# Side-chain replacements in a nanobody against a peptidase S24/S26 domain protein

The target was a peptidase S24/S26A/S26B/S26C domain-containing protein from Gammaproteobacteria.

Target sequence: MARQHALWMDVVGGCMAPQLNPGQRVAVINCRFYWPGDIVTFCAWDGQLLVHRMLGYRLKNGHLELVTCADRASKNDVPVRPDQVIGKVVDVNPPSNLLPVSYARRVQAIMRYCQLAWQQTRTRLKI

Starting nanobody sequence: EVQLVESGGGLVQAGGSLRLSCVASGIDIENRPLAWYRQPPGNERDWVATIFRYGEHAADSVKGRFTVSRDNAKNTLYLQMNSLEPEDTATYYCWDYNRSIWGQGTLVTVSS

The target's site combined hydrophobic strand residues, including Leu7, Met9, Cys43, Leu49 and Ile86, with more polar helix and loop residues such as His5, Asn30 and Gln84. The nanobody approached it with its three binding loops (CDR1, CDR2 and CDR3) and framework residue Trp47. Numbering is sequential along each chain, not an antibody scheme.

Every structure and binding outcome here was computed, and none was measured. Each trial was compared with the working design, the best one up to that point.

## Trial 1: Thr50 to Trp, Arg53 to Tyr, His57 to Lys

Predicted affinity was lower with these three CDR2 replacements, and they were dropped. Binder Thr50 and His57 had rested against target Cys43, while Arg53 hydrogen-bonded to the target's His5 backbone. The variant could not be placed reliably, so no single replacement could be blamed.

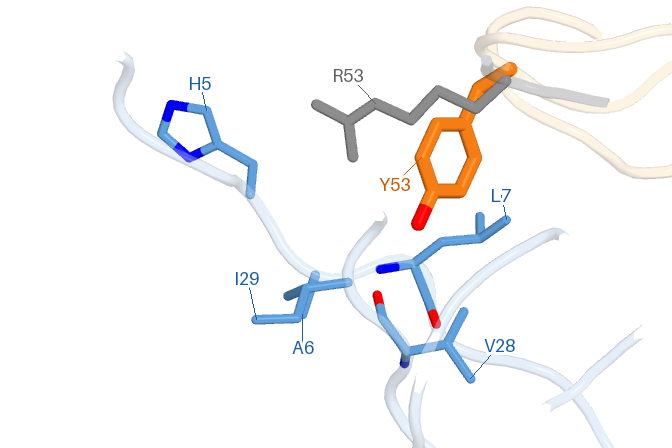
Arg53 to Tyr is overlaid on the earlier pose, with the old side chain gray, the new one orange, and target residues including His5 and Leu7 blue. Dashes in these pictures mark polar contacts in a single prediction; some don't hold up in repeat predictions, and the text doesn't count them.

## Trial 2: Thr50 to Val

Valine underperformed in silico, so threonine stayed. Binder Thr50 had touched target Cys43, but the variant's binding mode was uncertain. Valine has nearly the same shape, with a methyl in place of the hydroxyl, which suggests that polarity mattered here.

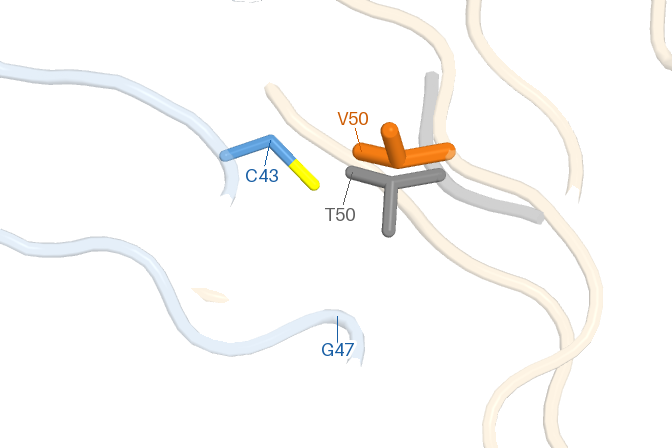
Thr50 to Val is shown with target Cys43 and Gly47.

## Trial 3: Phe52 to Trp

This CDR2 replacement was predicted to improve binding and entered the working design. Both rings lay against target Ile86. The larger indole may have covered that hydrophobic surface more fully, although no new partner explained the gain.

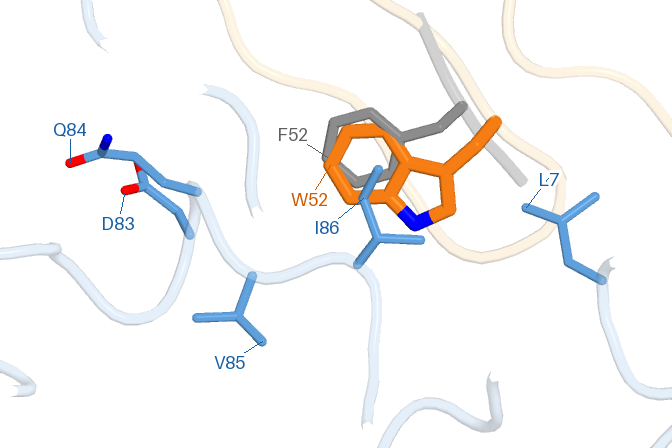
Phe52 to Trp is shown with target Leu7, Gln84 and Ile86.

## Trial 4: Tyr97 to Phe

The predicted effect was strongly negative, and tyrosine was retained. In CDR3, Tyr97 had leaned on target Leu49 and hydrogen-bonded to the target's Gly47 backbone. Phenylalanine keeps the ring but lacks the hydroxyl, and it yielded no dependable pose, pointing to that hydroxyl as a likely anchor.

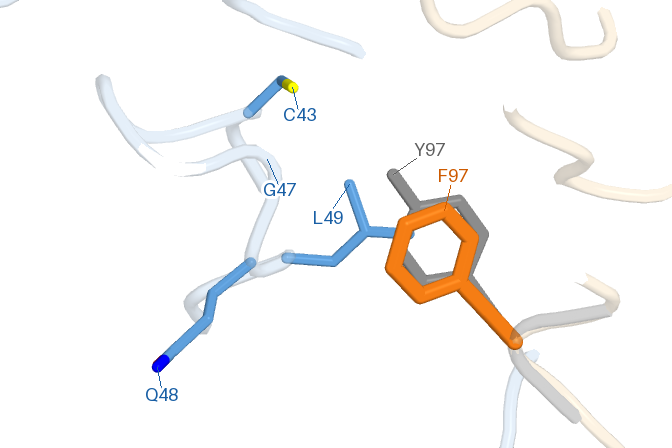
Tyr97 to Phe is overlaid on the earlier pose near target Gly47 and Leu49.

## Trial 5: Pro33 to Gln, Arg53 to Lys, Asn98 to Leu

Predicted affinity was much lower, and the set was discarded. Pro33 in CDR1 had contacted target Met9 and Leu49, Arg53 had met target His5, and Asn98 in CDR3 had grazed target Trp8 through Asp10. Polar glutamine may have suited the hydrophobic patch poorly, but with combined replacements and no trustworthy placement, the cause remained open.

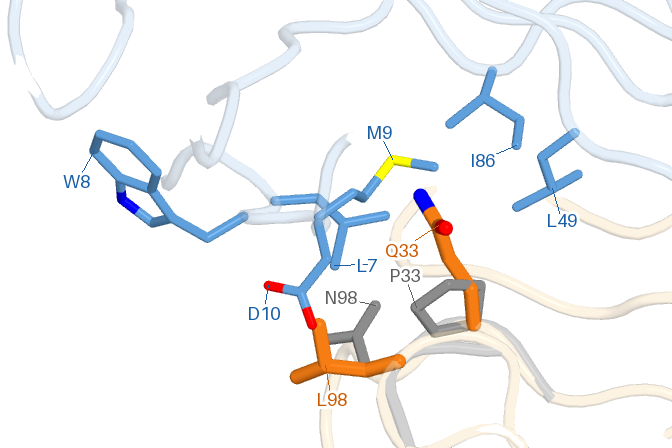
Pro33 to Gln and Asn98 to Leu are overlaid on the earlier pose near target Trp8, Met9 and Leu49.

## Trial 6: Pro33 to Ile, Tyr54 to Arg, Tyr97 to Val

Together these were predicted to impair binding and were not kept. Binder Ile33 added target Leu7 to proline's partners. Arg54 in CDR2 still met target Asn30, and Val97 still met target Leu49, but the tyrosines' hydrogen bonds to the target backbone at His5 and Gly47 vanished. Given trial 4, losing Tyr97 was a plausible cost.

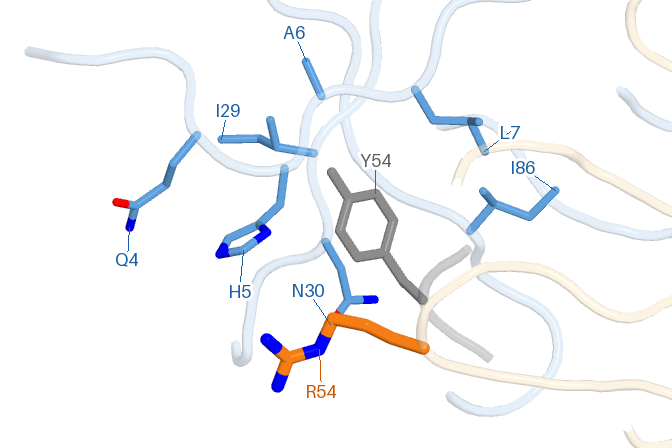
Tyr54 to Arg is shown with target His5 and Asn30.

## Trial 7: Tyr97 to Met

Methionine underperformed badly in silico and was rejected. No convincing complex emerged. A flexible hydrophobic chain might cover target Leu49, but it could not reproduce tyrosine's hydrogen bond to target Gly47, again suggesting that hydrophobicity alone was insufficient.

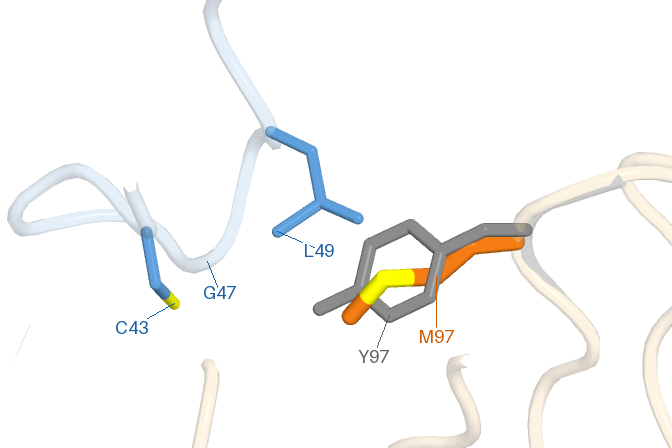
Tyr97 to Met is overlaid on the earlier pose near target Cys43, Gly47 and Leu49.

## Trial 8: Asn98 to Thr

The predicted effect was negative, so asparagine remained. Both side chains only skimmed the target around Trp8 and Asp10, and binder Trp52 even gained a contact with target Val85. The contacts did not explain the decline.

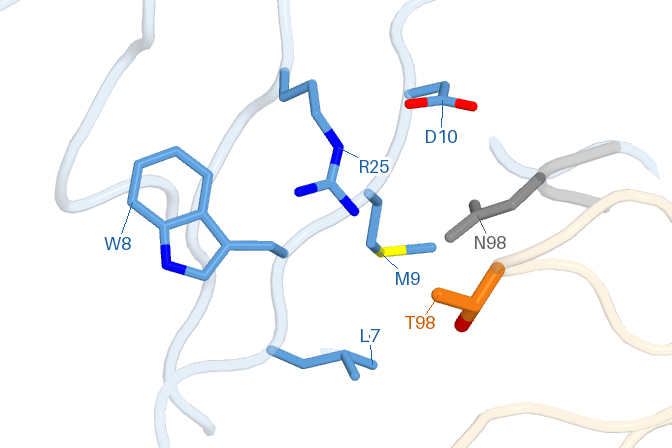
Asn98 to Thr is shown with target Trp8, Asp10 and Arg25.

## Trial 9: Tyr54 to Phe

Predicted affinity was essentially unchanged, and the working design kept tyrosine. Phenylalanine gave up the hydrogen bond to the target's His5 backbone but nestled against target His5 and Asn30. Unlike the hydroxyl of binder Tyr97, this one appeared dispensable.

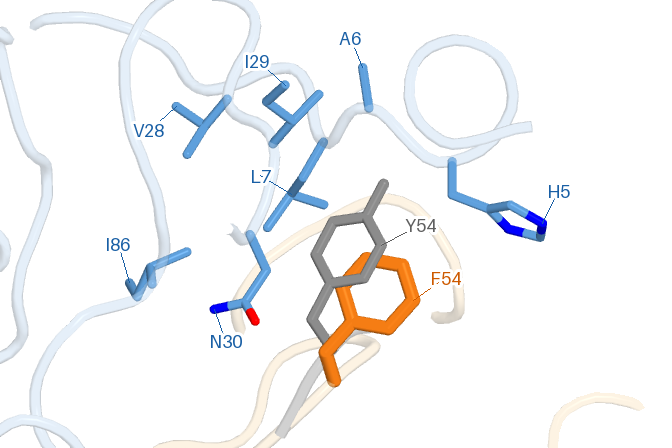
Tyr54 to Phe is shown with target His5 and Asn30.

## Trial 10: Pro33 to Ile

On its own, isoleucine outperformed proline in silico and was carried forward. It touched the same target residues, Met9 and Leu49, and its branched hydrocarbon may have fitted them more snugly. In trial 6, the accompanying replacements had apparently masked this benefit.

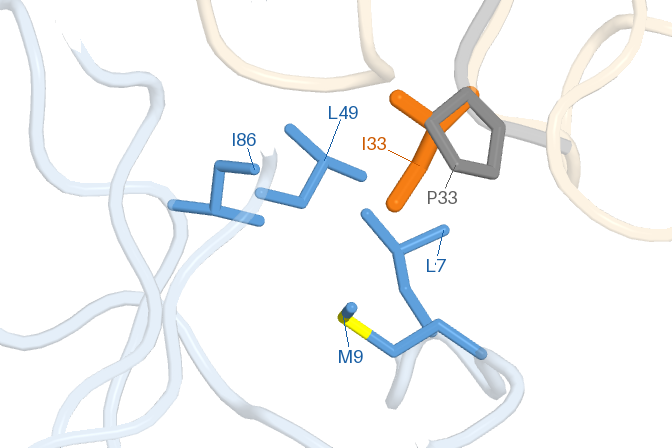
Pro33 to Ile is shown with target Met9 and Leu49.

## Trial 11: Trp52 to Phe

Returning to phenylalanine lowered predicted affinity, so tryptophan stayed. By now binder Trp52 spanned target Leu7 and Ile86, whereas the smaller ring reached only Ile86. This supported the idea that the indole's breadth was useful.

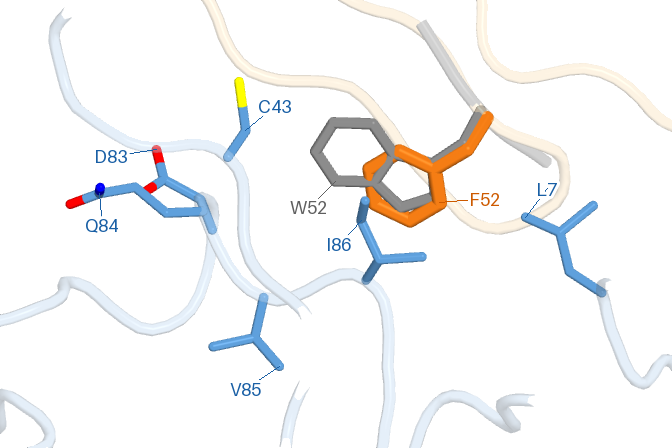
Trp52 to Phe is shown with target Leu7 and Ile86.

## Trial 12: Trp52 to Phe, Arg53 to Lys, Glu56 to Thr

This combination was predicted to impair binding severely and was set aside. Binder Phe52 again lost target Leu7, while Lys53 kept arginine's contact with target Leu7 but lost His5. CDR2 position 56 only brushed target Asp83 either way. The drop exceeded that of trial 11, implying an added cost from Lys53, Thr56 or both.

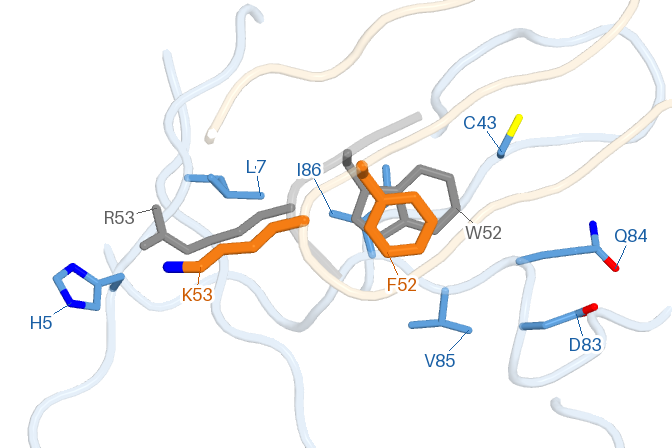
Trp52 to Phe and Arg53 to Lys are shown with target His5, Leu7 and Ile86.

## Trial 13: Tyr54 to Trp

Predicted affinity was higher, and Trp54 joined the working design. It traded tyrosine's hydrogen bond to target His5 for broad contact with target Leu7, Val28, Ile29, Asn30 and Ile86, a largely hydrophobic surface suited to an indole.

Shifts elsewhere may also have contributed. Binder Tyr97 moved its hydrogen bond from the target backbone at Gly47 to Asp10 and picked up target Met9. Binder Asn98 also bonded to the Asp10 backbone, while Trp52 lost target Leu7.

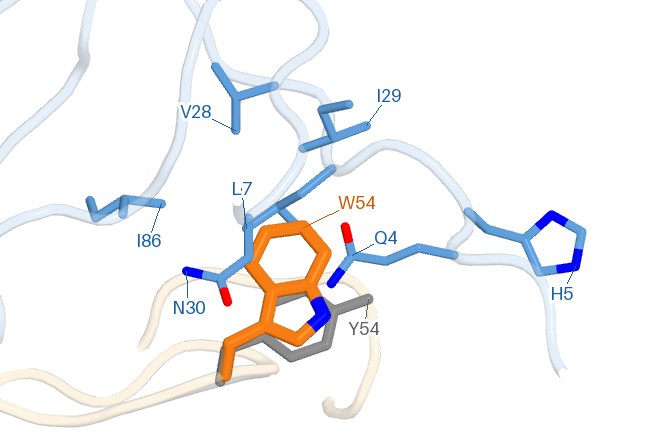
Tyr54 to Trp is shown with target Leu7, Val28, Ile29, Asn30 and Ile86.

## Trial 14: Trp52 to Tyr

Tyrosine had a negative predicted effect and was not adopted. Binder Trp52 had covered target Cys43, Gln84 and Ile86. Tyrosine kept only the last of these and added a hydrogen bond to the target's Val85 backbone, while binder Tyr97 switched back to target Gly47. The new bond seemingly could not repay the lost packing.

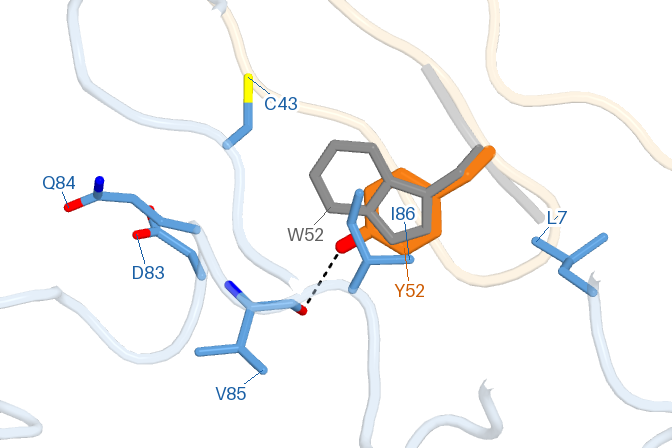
Trp52 to Tyr is shown with target Cys43, Gln84, Val85 and Ile86.

## Trial 15: Trp52 to Ile

With isoleucine, predicted affinity was far lower, and tryptophan again stayed. The smaller side chain held only target Ile86, and binder Tyr97 and Asn98 lost their bonds to target Asp10, although Trp54 gained one to the target's Ile86 backbone. Position 52 appeared to need a wide aromatic face.

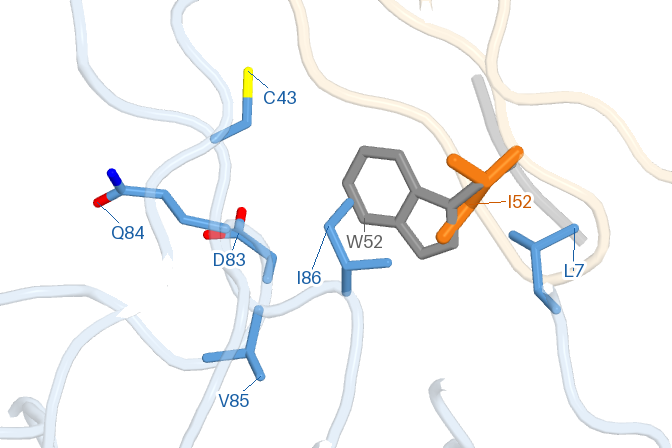
Trp52 to Ile is shown with target Cys43, Gln84 and Ile86.

## Trial 16: Arg53 to Ser, Glu56 to Ala, Asn98 to His

The predicted effect was roughly neutral, leaving the working design as it was. Binder Ser53 lost the backbone hydrogen bond to target His5, His98 lost those to target Trp8 and Asp10, and binder position 56 stayed peripheral. New bonds from binder Trp54 to the target's Ile86 backbone and from binder His57 to target Asp83 may have compensated.

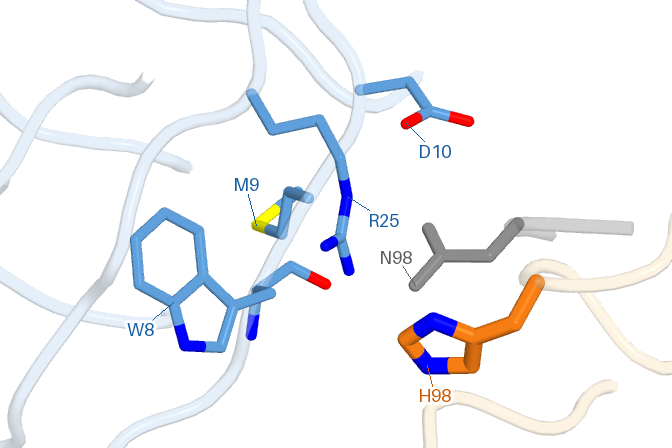
Asn98 to His is shown with target Trp8 and Asp10.

## Trial 17: Thr50 to Tyr

This replacement was predicted to impair binding greatly and was discarded. Binder Thr50 had made only glancing contact with target Cys43, and the variant found no well-defined pose. A bulky ring may have crowded the interface, though size could not explain the earlier valine result.

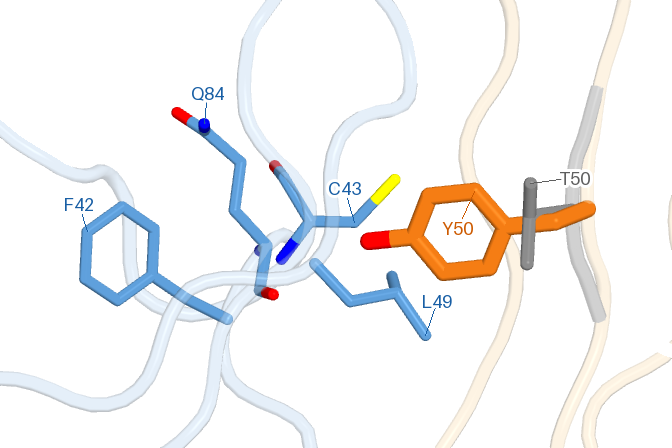
Thr50 to Tyr is overlaid on the earlier pose near target Phe42, Cys43 and Leu49.

## Trial 18: Asn31 to Ser, Ile33 to Val, His57 to Ile

The variant outperformed the working design in silico, and all three replacements were kept. Binder Ile57 retained histidine's contacts with target Cys43 and Gln84 and added Trp45 and Asp83. Binder Val33 held target Met9 and Leu49 but released Leu7, which CDR1 position 31 only grazed before and after.

Binder Thr50 also settled against target Cys43, and Tyr97 returned its hydrogen bond from target Asp10 to Gly47. Wider packing by Ile57 was a plausible contributor, but it was not tested alone.

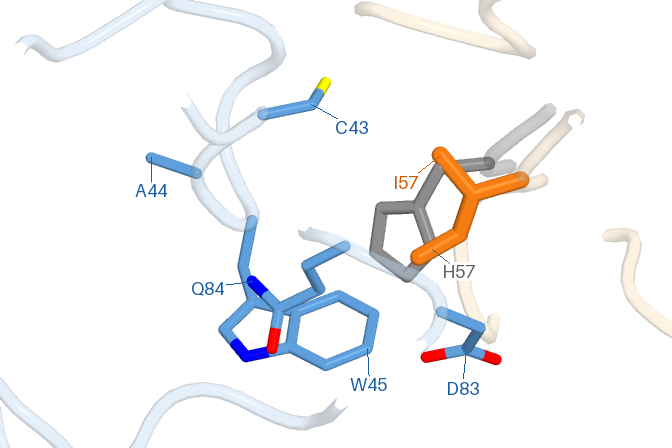
His57 to Ile is shown with target Cys43, Trp45, Asp83 and Gln84.

## The final design and what the predictions favored

Trial 18 gave the best design overall, with far higher predicted affinity than the start. It carried Asn31 to Ser, Pro33 to Val, Phe52 to Trp, Tyr54 to Trp and His57 to Ile.

Final sequence: EVQLVESGGGLVQAGGSLRLSCVASGIDIESRVLAWYRQPPGNERDWVATIWRWGEIAADSVKGRFTVSRDNAKNTLYLQMNSLEPEDTATYYCWDYNRSIWGQGTLVTVSS

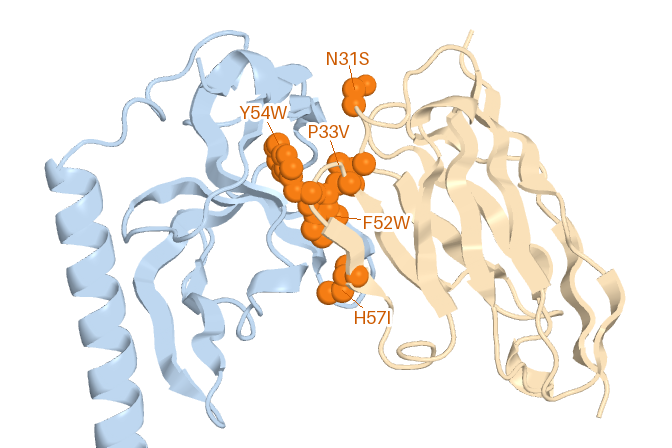
The final complex is shown with the target pale blue, the binder pale orange, and side chains that differ from the start as orange spheres.

The predictions favored broad hydrophobic coverage, with binder Trp52 over target Ile86 and binder Trp54 across target Leu7 and Val28 through Asn30. A branched aliphatic residue at binder position 33 suited target Met9 and Leu49. Around target Cys43 and Trp45 sat binder Trp47, which was never varied, and Ile57, which was supported only in combination.

The predictions also favored keeping the binder's Tyr97, able to hydrogen-bond to the target backbone, its small polar Thr50, and Asn98 over threonine. They argued against shrinking Trp52, putting valine or a bulky ring at position 50, or removing the hydroxyl at position 97.